# Fitting a minibinder to a short-chain dehydrogenase/reductase

This site on a bacterial short-chain dehydrogenase/reductase (SDR) combines nonpolar side chains with a strand whose backbone needs hydrogen-bond partners. A binder must cover the first and pair with the second, while making up for the water it strips from polar groups. All structures and outcomes here are computed predictions, and none comes from an experiment.

Target: MAQAAIPFLKEGDAIINTGSIVGLVGHPHQIDYASTKGAIHTFTKSLAAYLGEKKIRVNAVLPGPIWTPLIPGTMLKEDLQQFGDATMLGRPGQPEELAPSYVYFASQDGSYSTGSLLEVTGGMPKTS

Starting binder, 64 residues: SEHRRRLRREATRIIYERITRLTLRRLKRLLNKGRKVASVLFIFLQEDGTWRFYNSKEEFPKVQ

The binder lays a long helix across the target and pairs its first strand with target residues Ala14 to Thr18. Each candidate is built from, and compared with, the baseline, meaning the best design so far. Mutations are always in the binder.

## The helix and its neighbouring strand

Does L7A favour binding or disfavour it?

Result: Neither, the prediction suggests. Leu7, early in the binder's helix, rests on target Gly73, whereas Ala7 meets Thr74. Binder Arg8 loses its hydrogen bond to the Thr74 backbone, and Arg4 gains contact with target Leu76. A large side chain seems dispensable here. The baseline stays.

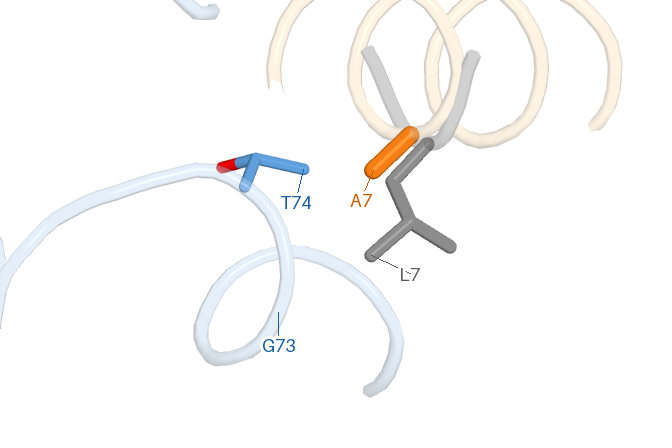
L7A near target Gly73 and Thr74, with the old side chain gray, the new one orange and target residues blue. In every panel, a dashed line is a polar contact in that particular model; the text counts only contacts that most of the models share.

Is L22A positive, negative or null for affinity?

Result: Most likely null, as modelled. In mid-helix, Leu22 covers target Pro95 and Glu96, while alanine reaches only Glu96. Binder Ile15 picks up Pro95, which may compensate. Leucine is retained.

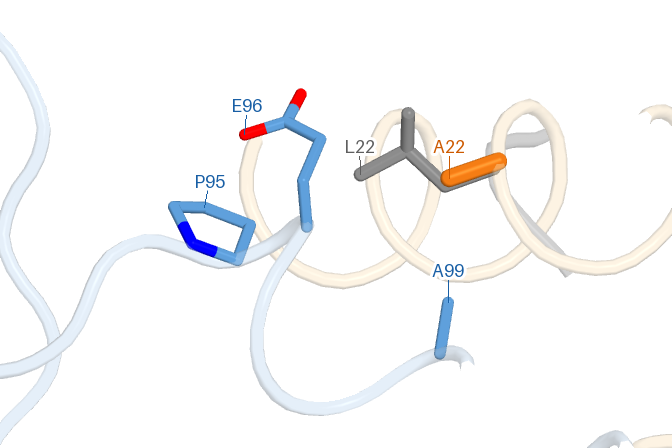
L22A beside target Pro95, Glu96 and Ala99.

Would I15M, A38L and I43V together hurt the binder's grip?

Result: Yes, predicted binding is far weaker. On the helix, Met15 keeps target Ile66 and Thr68 but loses Leu24. In the loop before the strand, Leu38 trades target Asp13 and Ala14 for packing against Ala106 and Ser107. On the strand, Val43 keeps its backbone pairing but loses target Phe43. The blame cannot be divided, and all three are dropped.

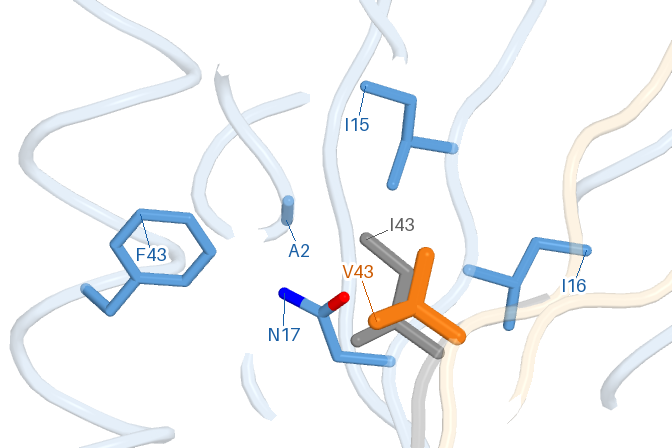
I43V among target Ala2, Ile15, Ile16, Asn17 and Phe43.

Up, down or flat: binding after F42M?

Result: Flat, by prediction. Methionine lies against target Ile16 and Tyr102 just as Phe42 does, suggesting that this strand position needs nonpolar bulk more than a ring. The baseline keeps phenylalanine.

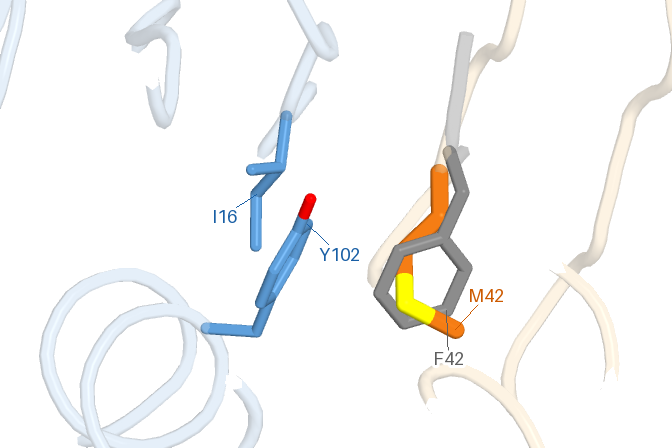
F42M against target Ile16 and Tyr102.

How do R8K, S39G and E47W together change affinity?

Result: They are predicted to lower it. Lys8 still touches target Thr74 but lacks arginine's hydrogen bond to its backbone. Gly39 adds a backbone hydrogen bond to target Asp13, and loop residue 47 moves from target Ile21 to Tyr33. Glycine may loosen the entrance to the strand, but no mutation is isolated, and none is kept.

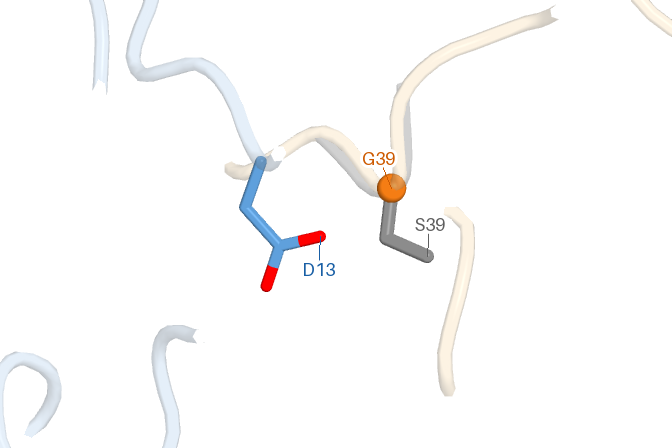
S39G next to target Asp13.

Does V37Y help or hurt?

Result: It hurts badly in the model and is discarded. Valine and tyrosine both merely graze target Ala106 and Ser107 from the loop. Elsewhere, binder Arg8 and Lys57 lose hydrogen bonds to the target backbone, but such losses also occur in neutral candidates. The contacts leave the drop unexplained.

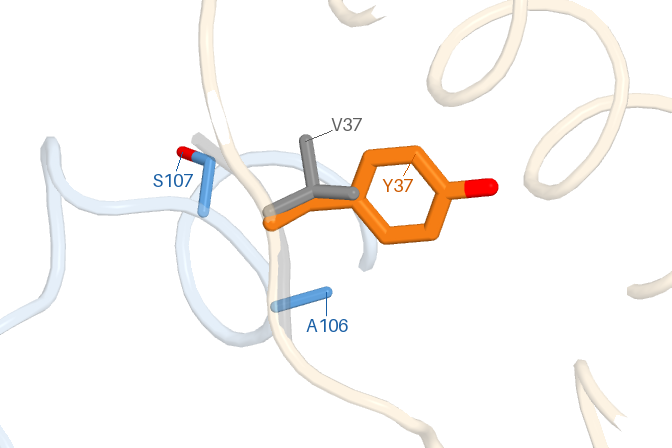
V37Y near target Ala106 and Ser107.

## The paired strand and its flanks

Do T12A and F44Y together favour binding or disfavour it?

Result: They favour predicted binding, and this candidate becomes the baseline. Helix position 12 has only marginal contact either way, shifting from target Ile21 and Val25 to Leu24 and Val25. Tyr44 sits on target Thr18 as phenylalanine does, with no new hydrogen bond evident. The contacts reveal neither the cause nor which mutation deserves credit.

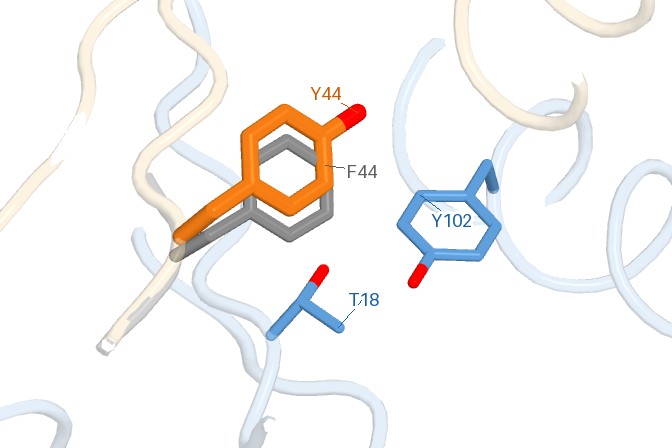
F44Y with target Thr18 and Tyr102.

Is the combination of Y16F, A38R and I43S positive, negative or null for affinity?

Result: Most likely negative, as computed. On the helix, Phe16 retains target Thr18 but loses Leu24. Arg38 reaches the backbone of target Gly12 while giving up alanine's backbone hydrogen bond with Ala106. Ser43 hydrogen-bonds to target Asn17 but no longer packs against it or Ile15. Any of these could matter, and the set is rejected.

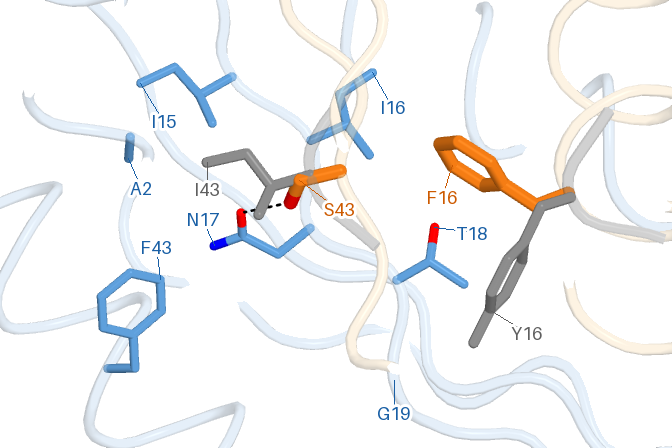
I43S and Y16F with target Ala2, Ile15, Ile16, Asn17, Thr18, Gly19 and Phe43.

Would I43T hurt the binder's grip?

Result: No, it is predicted to improve it, and Thr43 joins the baseline. Isoleucine presses against target Ile15 and Asn17. Threonine instead hydrogen-bonds to Asn17, keeping the backbone pairing with target Ile16 and Thr18. It plausibly satisfies a polar neighbour while retaining the β-branched shape that suits strands. Serine makes that bond too but lacks the branch, though its accompanying mutations prevent a fair comparison.

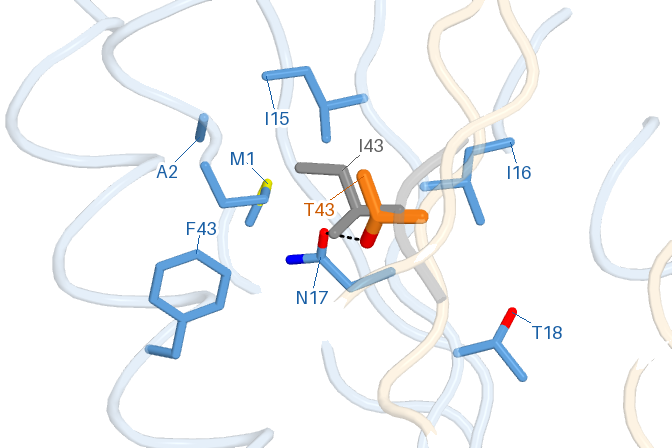
I43T among target Met1, Ala2, Ile15, Ile16, Asn17, Thr18 and Phe43.

Up, down or flat: binding after L45E?

Result: Sharply down in the prediction, so leucine stays. Leu45 continues the strand pairing with a backbone hydrogen bond to target Thr18. Glu45 loses it, bonds through its backbone to target Lys37, and lies against Thr36 and Ile40. Broken pairing and a charge beside nonpolar Ile40 are both plausible costs.

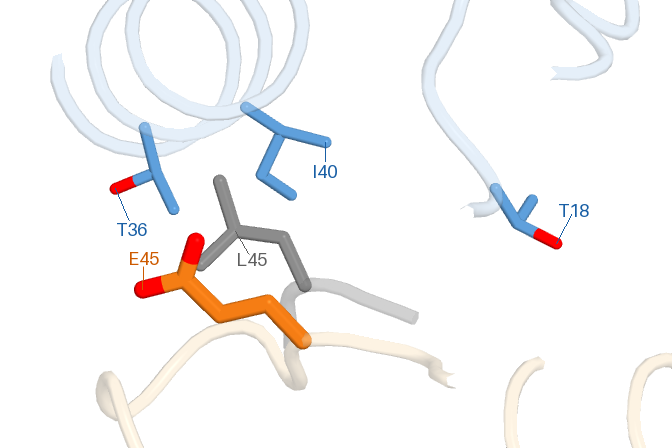
L45E near target Thr18, Thr36 and Ile40.

How does A38F change affinity?

Result: It is expected to lower it greatly, and is dropped. The backbone hydrogen bond with target Ala106 survives, but the ring exchanges alanine's contact with Asp13 for Gly12, Ala106, Ser107 and Gln108. Touching more of the target brings no reward, perhaps because this largely polar spot is cramped. The earlier leucine and arginine candidates fit that reading.

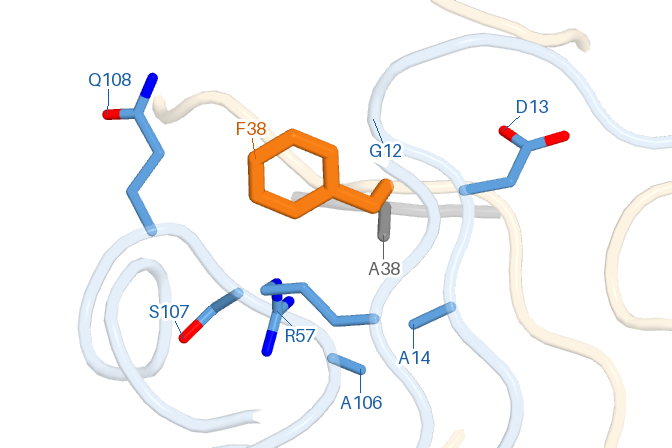
A38F among target Gly12, Asp13, Ala14, Arg57, Ala106, Ser107 and Gln108.

Does Y44T help or hurt?

Result: It hurts predicted binding severely, so Tyr44 remains. Threonine replaces the ring's packing on target Thr18 with hydrogen bonds to the Thr18 backbone and Lys37. Next door, binder Leu45 loses its backbone bond with Thr18, as also happens with L45E. An aromatic ring may help hold this end of the strand in place.

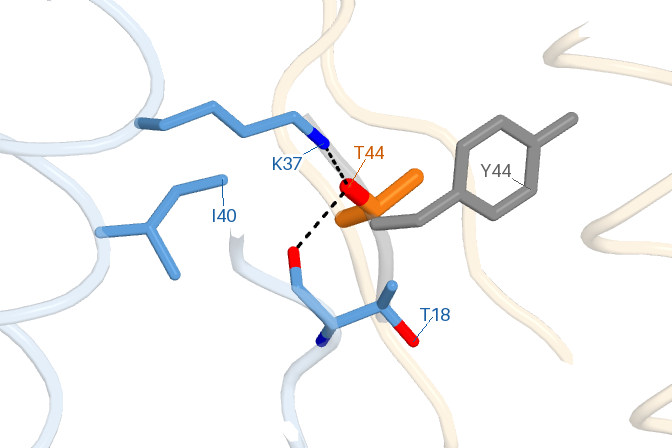
Y44T with target Thr18, Lys37 and Ile40.

Does A38S favour binding or disfavour it?

Result: Neither, going by the model. Serine preserves alanine's contact with target Asp13 and backbone bond with Ala106, and adds a hydrogen bond to the Gly12 backbone. Its small size probably explains the tolerance, while the new bond may only replace one with water. Alanine stays.

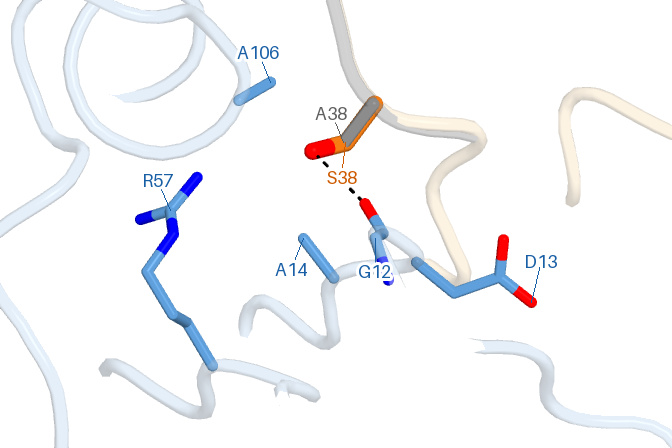
A38S among target Gly12, Asp13, Ala14, Arg57 and Ala106.

Is W51I positive, negative or null for affinity?

Result: Most likely negative, by prediction. From the binder's second strand, Trp51 spans target Met1, Ile40 and Phe43, whereas isoleucine reaches only Phe43. Reduced coverage of this nonpolar patch may be the cost. Tryptophan is kept.

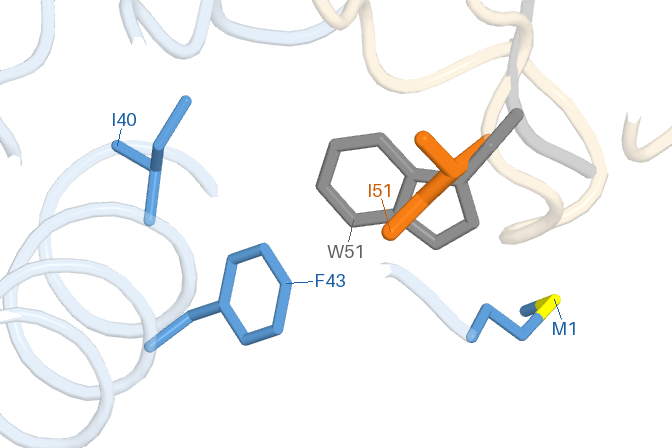
W51I against target Met1, Ile40 and Phe43.

## The helix end and the loops

Would R26P hurt the binder's grip?

Result: Yes, the predicted outcome is far worse, and Arg26 stays. Arginine lies across target Pro100 and Val103. With proline, no reliable bound arrangement emerges, so its contacts cannot be read. Proline lacks the backbone NH that a helix needs and probably distorts this one.

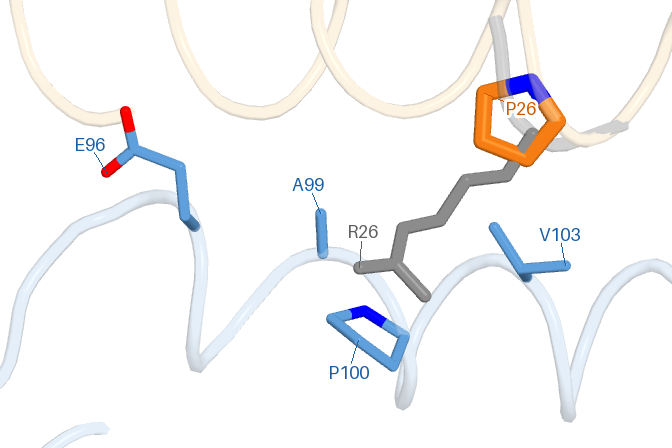
R26P near target Glu96, Ala99, Pro100 and Val103.

Up, down or flat: binding after V37W?

Result: Far down, as computed, and valine is retained. Tryptophan turns a glancing approach to target Ala106 and Ser107 into real contact with Ser107, which does not explain the loss. Since tyrosine also fares badly, large rings may disturb the shape of this binder loop.

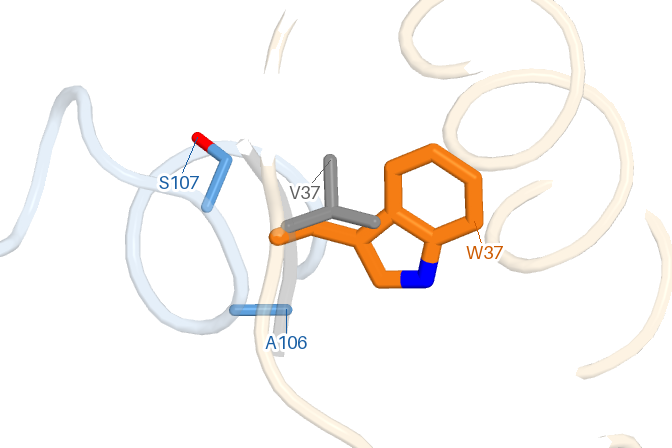
V37W beside target Ala106 and Ser107.

How does L30V change affinity?

Result: It lowers predicted affinity greatly, so Leu30 stays. Leucine only brushes target Val103 and Ser107, and valine brushes Val103 alone. That seems too small a difference to account for the drop. Valine is shorter and less suited to helices, so the damage may lie within the binder.

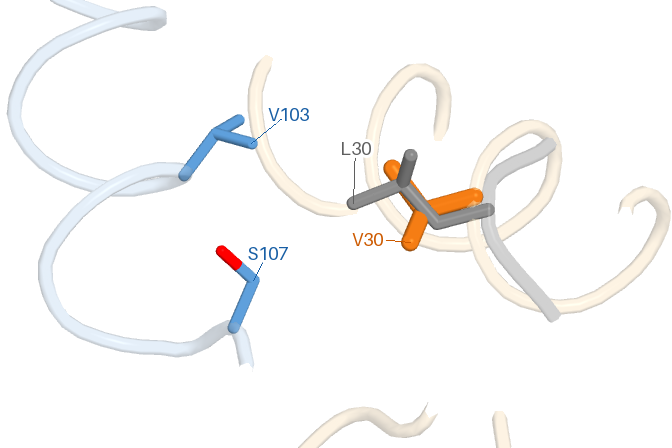
L30V near target Val103 and Ser107.

Do S39P, K57R and E59Y together help or hurt?

Result: They help in the prediction, and all three enter the baseline. Pro39 keeps serine's backbone hydrogen bond with target Ala14, adds contact with Asp13, and may stiffen the loop. Where Lys57 hardly reaches Asp13, binder Arg57 forms a salt bridge, although it also approaches the like charge of target Lys10. Loop position 59 makes no lasting target contact before or after. The credit belongs to the set.

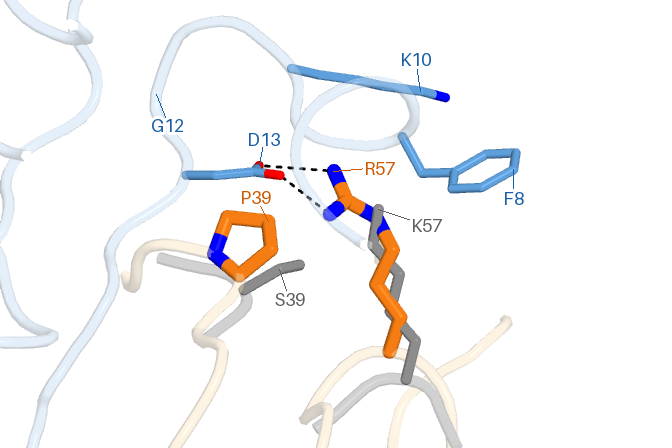
S39P and K57R with target Phe8, Lys10, Gly12 and Asp13.

Do A38S, W51V and F53R together favour binding or disfavour it?

Result: Neither, it seems from the model, and the baseline stands. Ser38 adds hydrogen bonds to the target's Gly12 backbone and Arg57. Val51 leaves target Ile40 and Phe43 for Met1, while Arg53 replaces phenylalanine's packing on Met1 with a hydrogen bond to its backbone. These bonds may offset lost packing, so the result does not show that shrinking Trp51 alone is harmless.

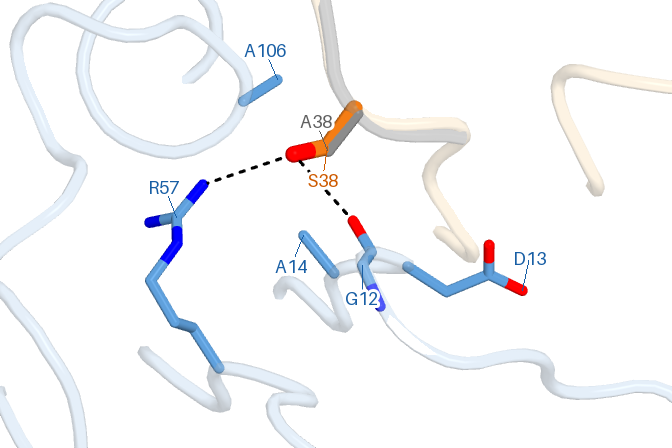
A38S with target Gly12, Asp13, Ala14, Arg57 and Ala106.

## The assembled interface

The best design carries T12A, S39P, I43T, F44Y, K57R and E59Y. It is predicted to bind far better than the starting binder, and its interface is modelled with confidence.

Final binder: SEHRRRLRREAARIIYERITRLTLRRLKRLLNKGRKVAPVLFTYLQEDGTWRFYNSREYFPKVQ

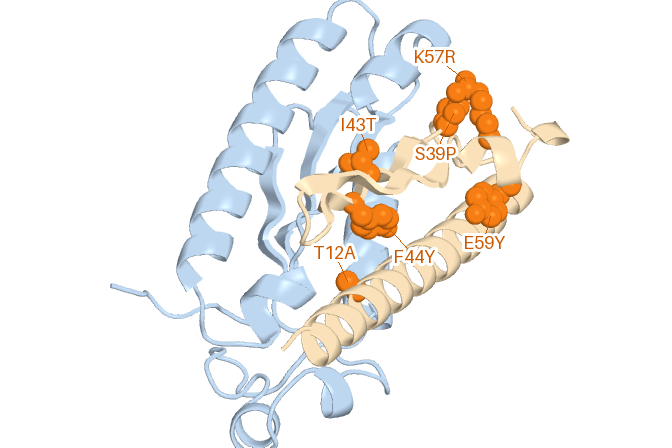
The final complex, with the target pale blue, the binder pale orange and side chains that differ from the start as orange spheres.

## What this target wants

The predictions favour a binder whose residues 39 to 45 pair with the target backbone from Ala14 to Thr18. Along that strand, they favour nonpolar bulk at 42, threonine at 43 to meet target Asn17, an aromatic ring at 44 over Thr18, and leucine over glutamate at 45. Binder Trp51 covers target Ile40 and Phe43.

The modelled helix supplies a mostly nonpolar face. Binder Ile15 meets target Ile66 and Thr68, while Ile19, Thr23, Arg26 and Leu27 cover the surface from target Pro95 to Ala106. Binder Arg18 forms a salt bridge with Glu96. Positions 7 and 22 each tolerate alanine.

In the loops, the predictions favour alanine or serine at 38, with Pro39 and Arg57 facing target Asp13, though these last two are supported only together with Tyr59. They argue against large rings at 37 and 38, proline at 26 and valine at 30, and against gaining contacts at the expense of strand pairing.